Student: A tyrosine on one of the target's helices lies against several binder side chains at once. The target is a TNase-like domain-containing protein from Poribacteria bacterium, possibly just one domain, and our design is a 90-residue minibinder.

Target: MQTHVVTRVIDGDTLEVSPEISRRAALQTPMERLIGAPLPAETPTEQLSRPPMFHKIRLKNIDAPEIGTPQSEKAIHYLKQLLEGKRVTFKPAGISYDRVVADVWRYPDHVFVNAIMVYSGHAKWSHPPR

Starting binder: NEEYEDYYSDDEQEAIREAFKVARRTKSPAVEHLLVLARGPPPEGFKPDEKEEGKEKKELIKSIKELLKNKDLSKKERKALEKVLKILEQ

The predicted pose of the binder on its target:
């Protein structure tokens, strides 16, 4: 189980992490994670053309308050208290621009970060109850 | 797509949200203990430690009962904390 340290909270739904996430890890299937399968070997093209690494995770299915509002500042502060310097695991659900979209759990207590942002009142589910 | 709805109804989520607000306002240790309610579905292949989860639930129950001794809680705040206790003690 790969963990990453949260190095910075960018906003109420976006984290910076280290070590960076490879494209293959960002796209790993649920079955591959379950059985602990190694990541697929890089193709010859990938070996010659290094794909970008990802150091940002976007919390799936939640909407944080708009940047520049007091509510956004409170959400950022709370997420920093929850995660800065802490380890997380994640379940990838895709890539959006430079971010891995994911469900995120704090390690080792497995607090479900996406849900706690909503339950604590600092975010809303972005669609009907999911 | 009912993964999160299987844990709490809308009324229960509202009570949980209000319990967080009360815990924050009163600077109660419940603010940390309430995190146990956000243990949604773990990554595939991971099994939670049921003994540790039971211990964490007992700590939360204790902290909420301590909060309920606060004479300055509003009726809404008290109802929310009592509803969270019902969730935990089922």
């Amino acid at each position: 189980m790969q963990t990453h340290v949260v190095t910075r909270v960018i906003d109420g739904d976006t984290l910076e992490v280290s070590p960076e996430i490879s494209r293959r890890a960002a796209l790993q299937t649920p079955m591959e994670r379950l059985i602990g399968a190694p990541l697929p070997a890089e193709t010859p093209t990938e070996q010659l053309s290094r794909p970008p690494m990802f150091h940002k995770i976007r919390l799936k299915n939640i909407d944080a308050p708009e940047i520049g509002t007091p509510q956004s500042e409170k959400a950022i502060h709370y997420l920093k208290q929850l995660l800065e310097g802490k380890r997380v695991t994640f379940k990838p659900a895709g890539i959006s621009y430079d971010r891995v979209v994911a469900d995120v759990w704090r390690y080792p207590d497995h607090v479900f970060v996406n849900a706690i942002m909503v339950y604590s009142g600092h975010a809303k589910w972005s669609h009907p109850p999911r | 797509n009912e993964e999160y709805e299987d844990y709490y109804s809308d009324d229960e989520q509202e009570a949980i949200r209000e319990a967080f607000k009360v815990a924050r306002r009163t600077k109660s240790p419940a603010v940390e203990h309430l995190l146990v309610l956000a243990r949604g579905p773990p990554p595939e292949g991971f099994k939670p430690d049921e003994k540790e989860e039971g211990k964490e639930k007992k700590e939360l129950i204790k902290s909420i009962k301590e909060l309920l001794k606060n004479k300055d809680l509003s009726k809404k705040e008290r109802k929310a904390l009592e509803k969270v206790l019902k969730i935990l003690e089922q």

Tutor: That tyrosine is Y119. Every structure and change in binding we discuss is computed, not measured. Each step makes replacements in the parent, the best binder so far.

Student: Binder A38, in helix 3, touches target I116 and Y119 and forms a backbone hydrogen bond with F112. With A38Y as the only difference, would binding remain the same?

Tutor: No, it is predicted to fall sharply. No reliable pose emerges, perhaps because the ring cannot fit where the backbones meet.

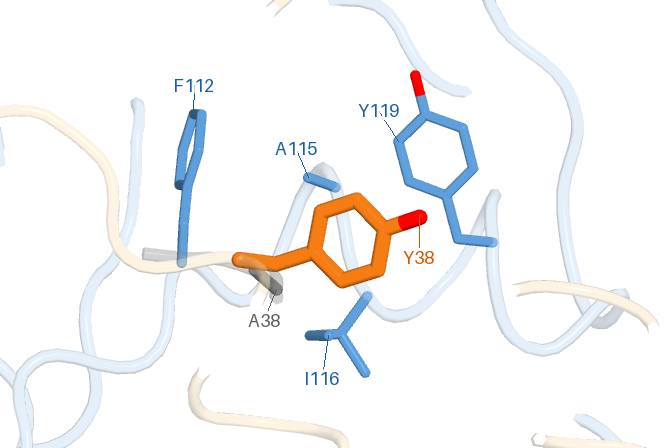
A38Y near target F112, A115, I116 and Y119, with the old side chain gray, the new one orange and target residues blue. In every panel, a dashed line is a polar contact in that particular model; only those that persist from model to model count as bonds in the text.

Student: I16, in helix 2, rests against target Y119. Would I16V strengthen binding?

Tutor: No, predicted binding weakens greatly, and the pose becomes uncertain. The shorter valine may cover the tyrosine less well.

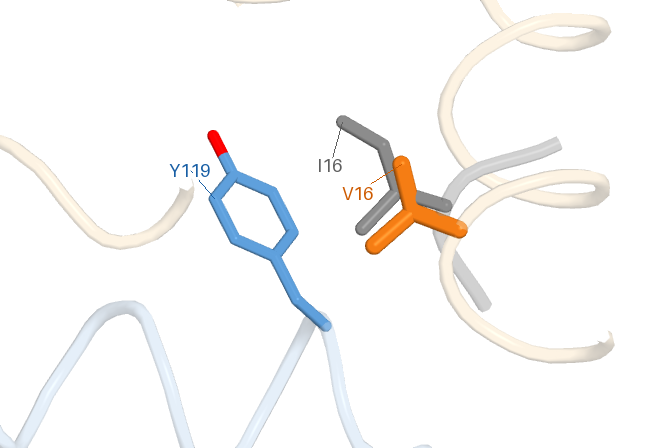
I16V beside target Y119.

Student: R24, also in helix 2, hydrogen-bonds to the backbone of target S120. Is R24L a stronger or weaker candidate?

Tutor: Far weaker, the prediction suggests, with no dependable pose. Leucine's side chain cannot donate that bond, which may explain it.

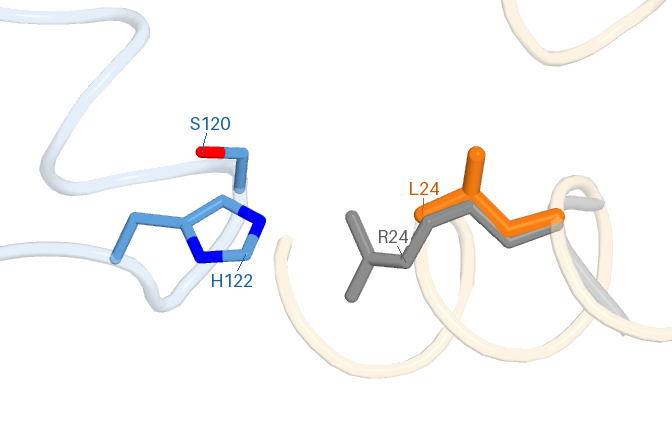
R24L near target S120 and H122.

Student: What is expected from R24Y with P41D? Besides R24's bond to S120, this involves loop residue P41, whose backbone hydrogen-bonds to target W105.

Tutor: Binding is likely much impaired, again without a trustworthy pose. Losing arginine could suffice, so P41D cannot be judged separately.

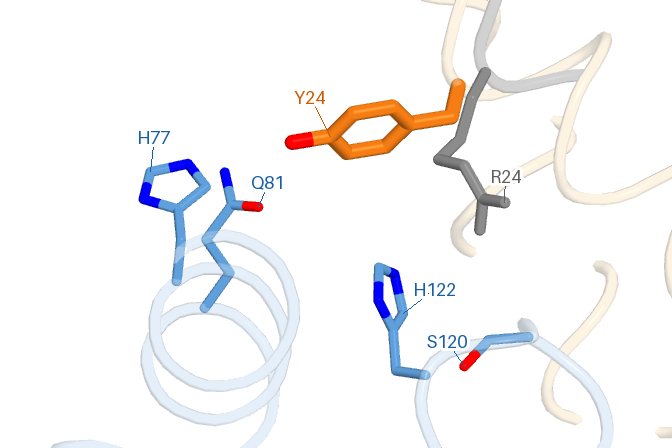
R24Y near target H77, Q81, S120 and H122.

Student: R17, in helix 2, lies against target G121. Would R17K be worth keeping?

Tutor: Yes, modelled binding improves, and this becomes the parent. Lysine meets target V118 and Y119, while binder E44 gains a salt bridge to target R33. The slimmer side chain may settle more easily here while keeping its charge.

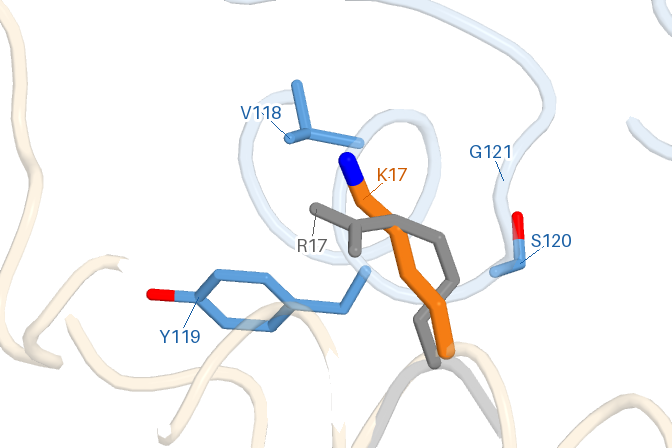
R17K with target V118, Y119, S120 and G121.

Student: V31, in helix 3, has no lasting target contact. Does V31E reduce binding?

Tutor: No, it increases predicted binding and is carried forward. Glutamate only grazes target Y78, and binder K17 leaves V118 and Y119, so the contacts don't explain the gain.

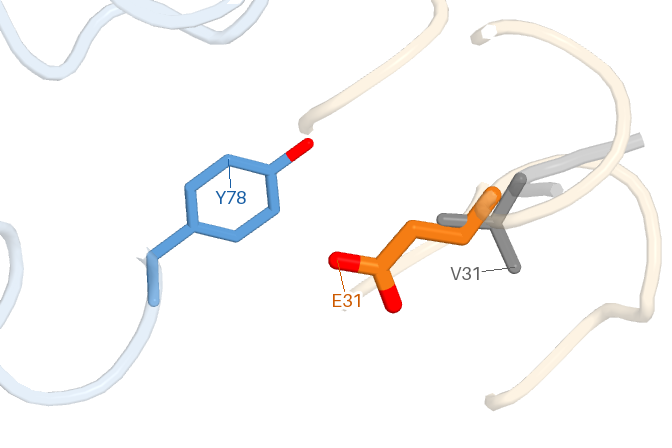
V31E near target Y78.

Student: F20, in helix 2, touches target I116, Y119 and S120; loop residue F46 touches H110. With F20N and F46Q, would binding be unchanged?

Tutor: No, computed binding drops steeply. N20 hydrogen-bonds to Y119's backbone and touches S120 but loses I116, while Q46 just brushes target M1 and H110. Lost nonpolar packing is a plausible cause, though neither replacement is isolated.

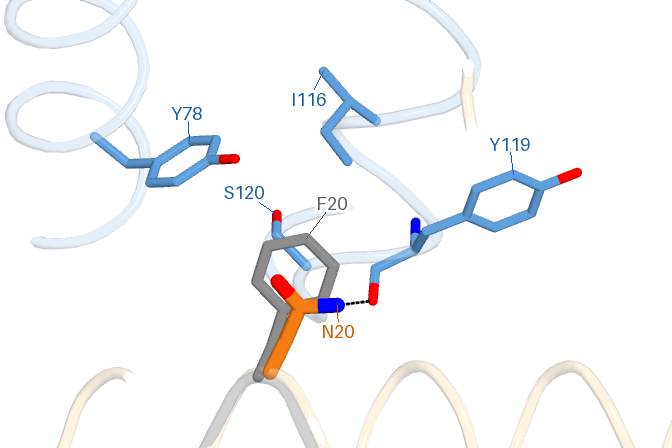
F20N with target Y78, I116, Y119 and S120.

Student: Loop residue P42 skims target W105 and H110, and I61, in helix 4, has no persistent target contact. Would P42D with I61K bind more strongly?

Tutor: Yes, by prediction, and both join the parent. D42 settles against W105, binder E5 gains a hydrogen bond to target H127, and K61 stays clear. The loop may sit better, but the credit cannot be divided.

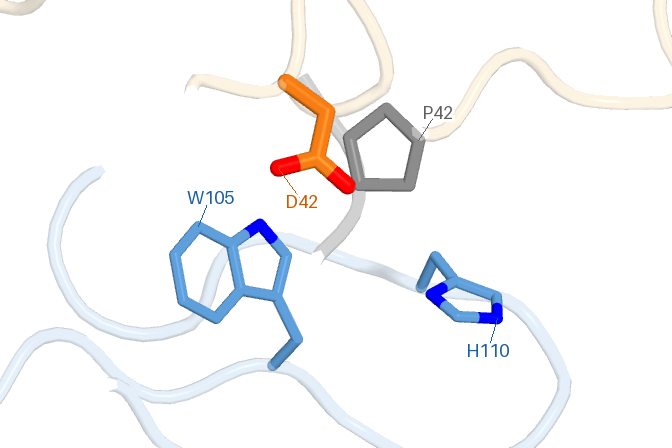
P42D beside target W105 and H110.

Student: F46 still rests on target H110. Is F46M a stronger or weaker candidate?

Tutor: Neither; it looks equivalent in the model, so the parent stays. Methionine touches target M1 instead, and binder Y4 loses target W125. The ring appears dispensable here.

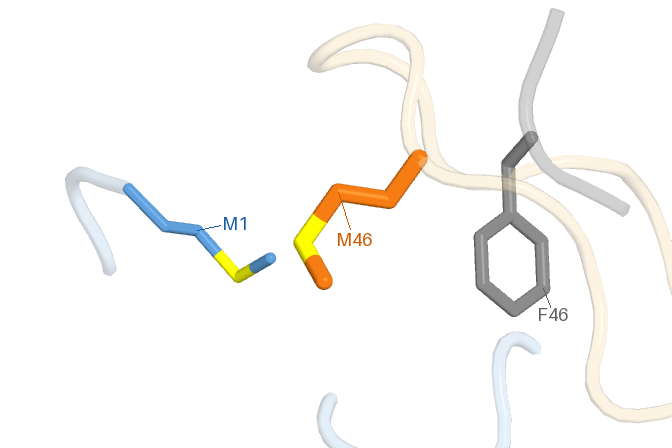
F46M near target M1, with the old binder overlaid on the new pose.

Student: L35, in helix 3, sits against target L82 and I116; loop residue E44 grazes M1 and F90. What is expected from L35M with E44A?

Tutor: Binding is likely impaired. M35 keeps both partners, and A44 touches M1. Flexible methionine might fit less snugly, but either replacement could be responsible.

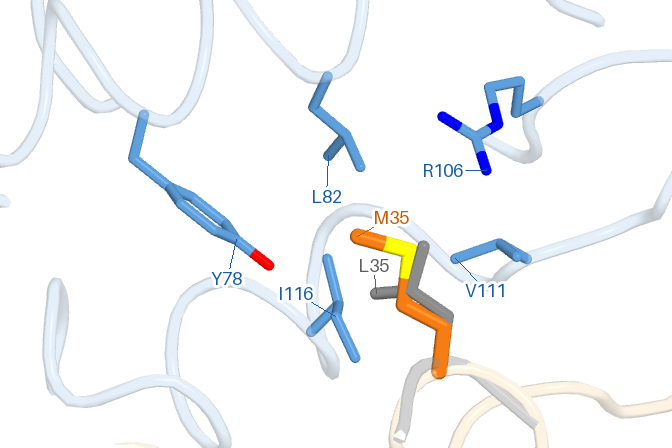
L35M with target Y78, L82, R106, V111 and I116.

Student: E5, in helix 1, touches target W125 and hydrogen-bonds to H127. Q13, in helix 2, touches Y119 and hydrogen-bonds to W125. Are E5Y and Q13L worth adopting?

Tutor: Not especially; predicted binding barely changes, and neither is kept. Y5 reaches target N61, F112 and W125 and hydrogen-bonds to D103. L13 keeps Y119 but loses its hydrogen bond. Gains and losses may cancel.

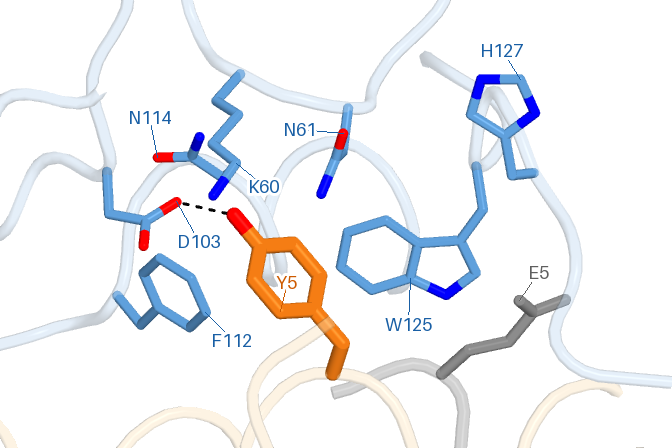
E5Y with target K60, N61, D103, F112, N114, W125 and H127.

Student: Back to L35, against target L82 and I116. Does L35Y reduce binding?

Tutor: Yes, heavily, in the prediction. Tyrosine touches the same pair, but binder E32 loses its salt bridge to target R106, and E5 its bond to H127. The bulky ring may nudge the binder out of place.

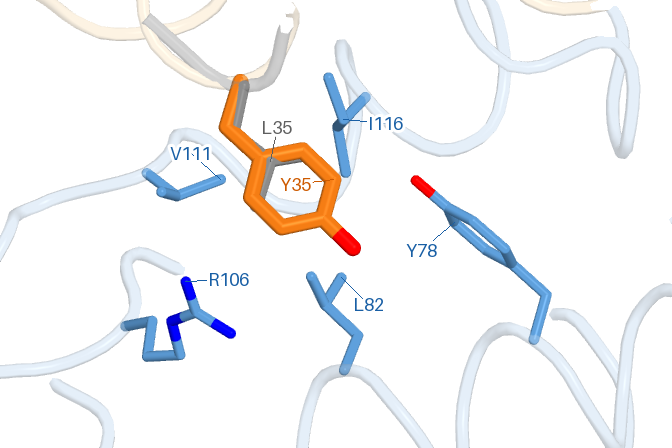
L35Y with target Y78, L82, R106, V111 and I116.

Student: And with L35A at that same contact, would binding hold steady?

Tutor: No, a large decrease is predicted. Alanine touches target V111 but reaches neither L82 nor I116, and contacts shift along helix 1. This nonpolar patch seems to need something leucine-sized.

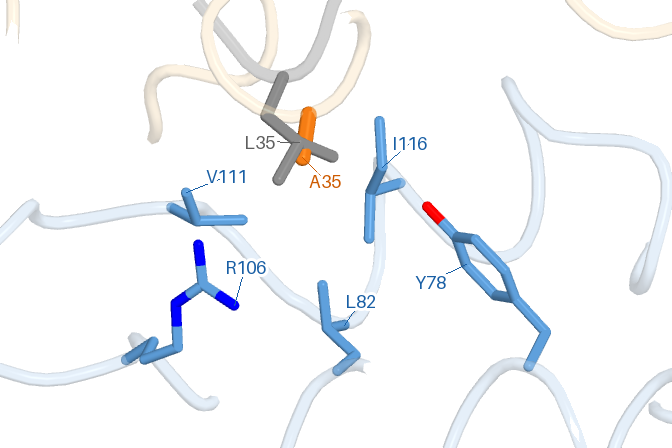
L35A with target Y78, L82, R106, V111 and I116.

Student: In this parent, F20 lies against target Y119 and S120. Would F20I strengthen binding?

Tutor: No, modelled binding is much weaker, with no convincing pose. Isoleucine is nonpolar too, so the ring's broad, flat shape probably matters.

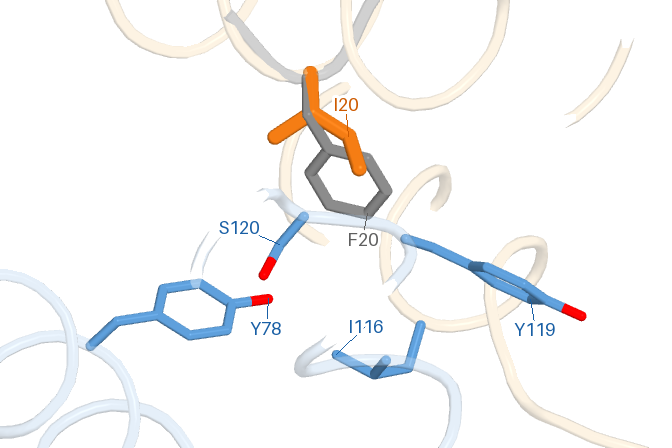
F20I near target Y78, I116, Y119 and S120, with the variant overlaid on the earlier design's pose.

Student: A38 still touches target I116 and Y119 and bonds to F112's backbone. Is A38M a stronger or weaker candidate?

Tutor: Weaker in the prediction, though less drastically than with tyrosine. Methionine keeps those contacts and adds target A115, but binder Q13 loses its bond to W125. Space looks tight, with flexible bulk tolerated better than a rigid ring.

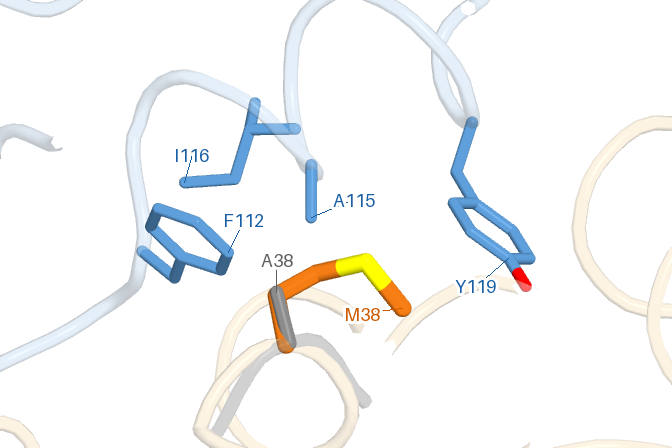
A38M with target F112, A115, I116 and Y119.

Student: Loop residue R39 touches target D109 and V111 and hydrogen-bonds to D109's backbone. What is expected from R39M?

Tutor: Binding is likely comparable, so arginine stays. Methionine keeps the packing without the bond. Binder R24 gains a hydrogen bond to target H122, while E5 loses its bond to H127. A long side chain may be enough at 39.

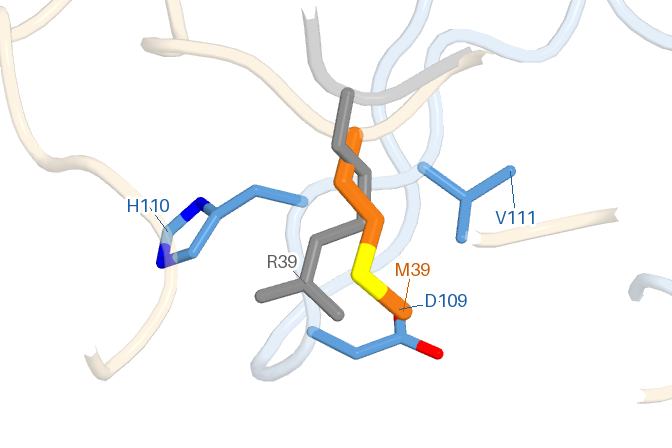
R39M with target D109, H110 and V111.

Student: Which design is best overall?

Tutor: The one carrying R17K, V31E, P42D and I61K. It is predicted to bind far better than the start, with a confidently modelled interface.

Final binder: NEEYEDYYSDDEQEAIKEAFKVARRTKSPAEEHLLVLARGPDPEGFKPDEKEEGKEKKELKKSIKELLKNKDLSKKERKALEKVLKILEQ

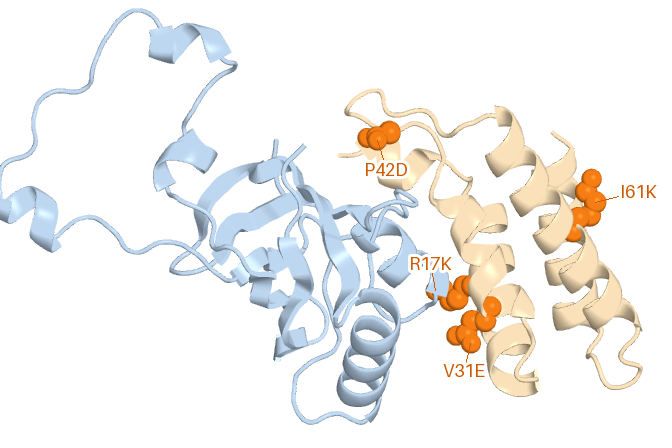
The final complex, with the target pale blue, the binder pale orange and side chains that differ from the start as orange spheres.

Student: What does this target want from a binder?

Tutor: The predictions favor close nonpolar packing around target L82, I116 and Y119. In the binder, that means isoleucine at 16, an aromatic ring at 20, leucine at 35 and a small alanine at 38, where the backbone meets target F112. They also favor arginine at 24, bonding to target S120's backbone.

Around that core, they prefer lysine at 17, glutamate at 31, and D42 with K61 as a pair. Positions 39 and 46 accept methionine, and 5 and 13 tolerate a joint change. Avoid bulk at 38, shortening 16, a much larger or smaller residue at 35, and losing the ring at 20 or the arginine at 24.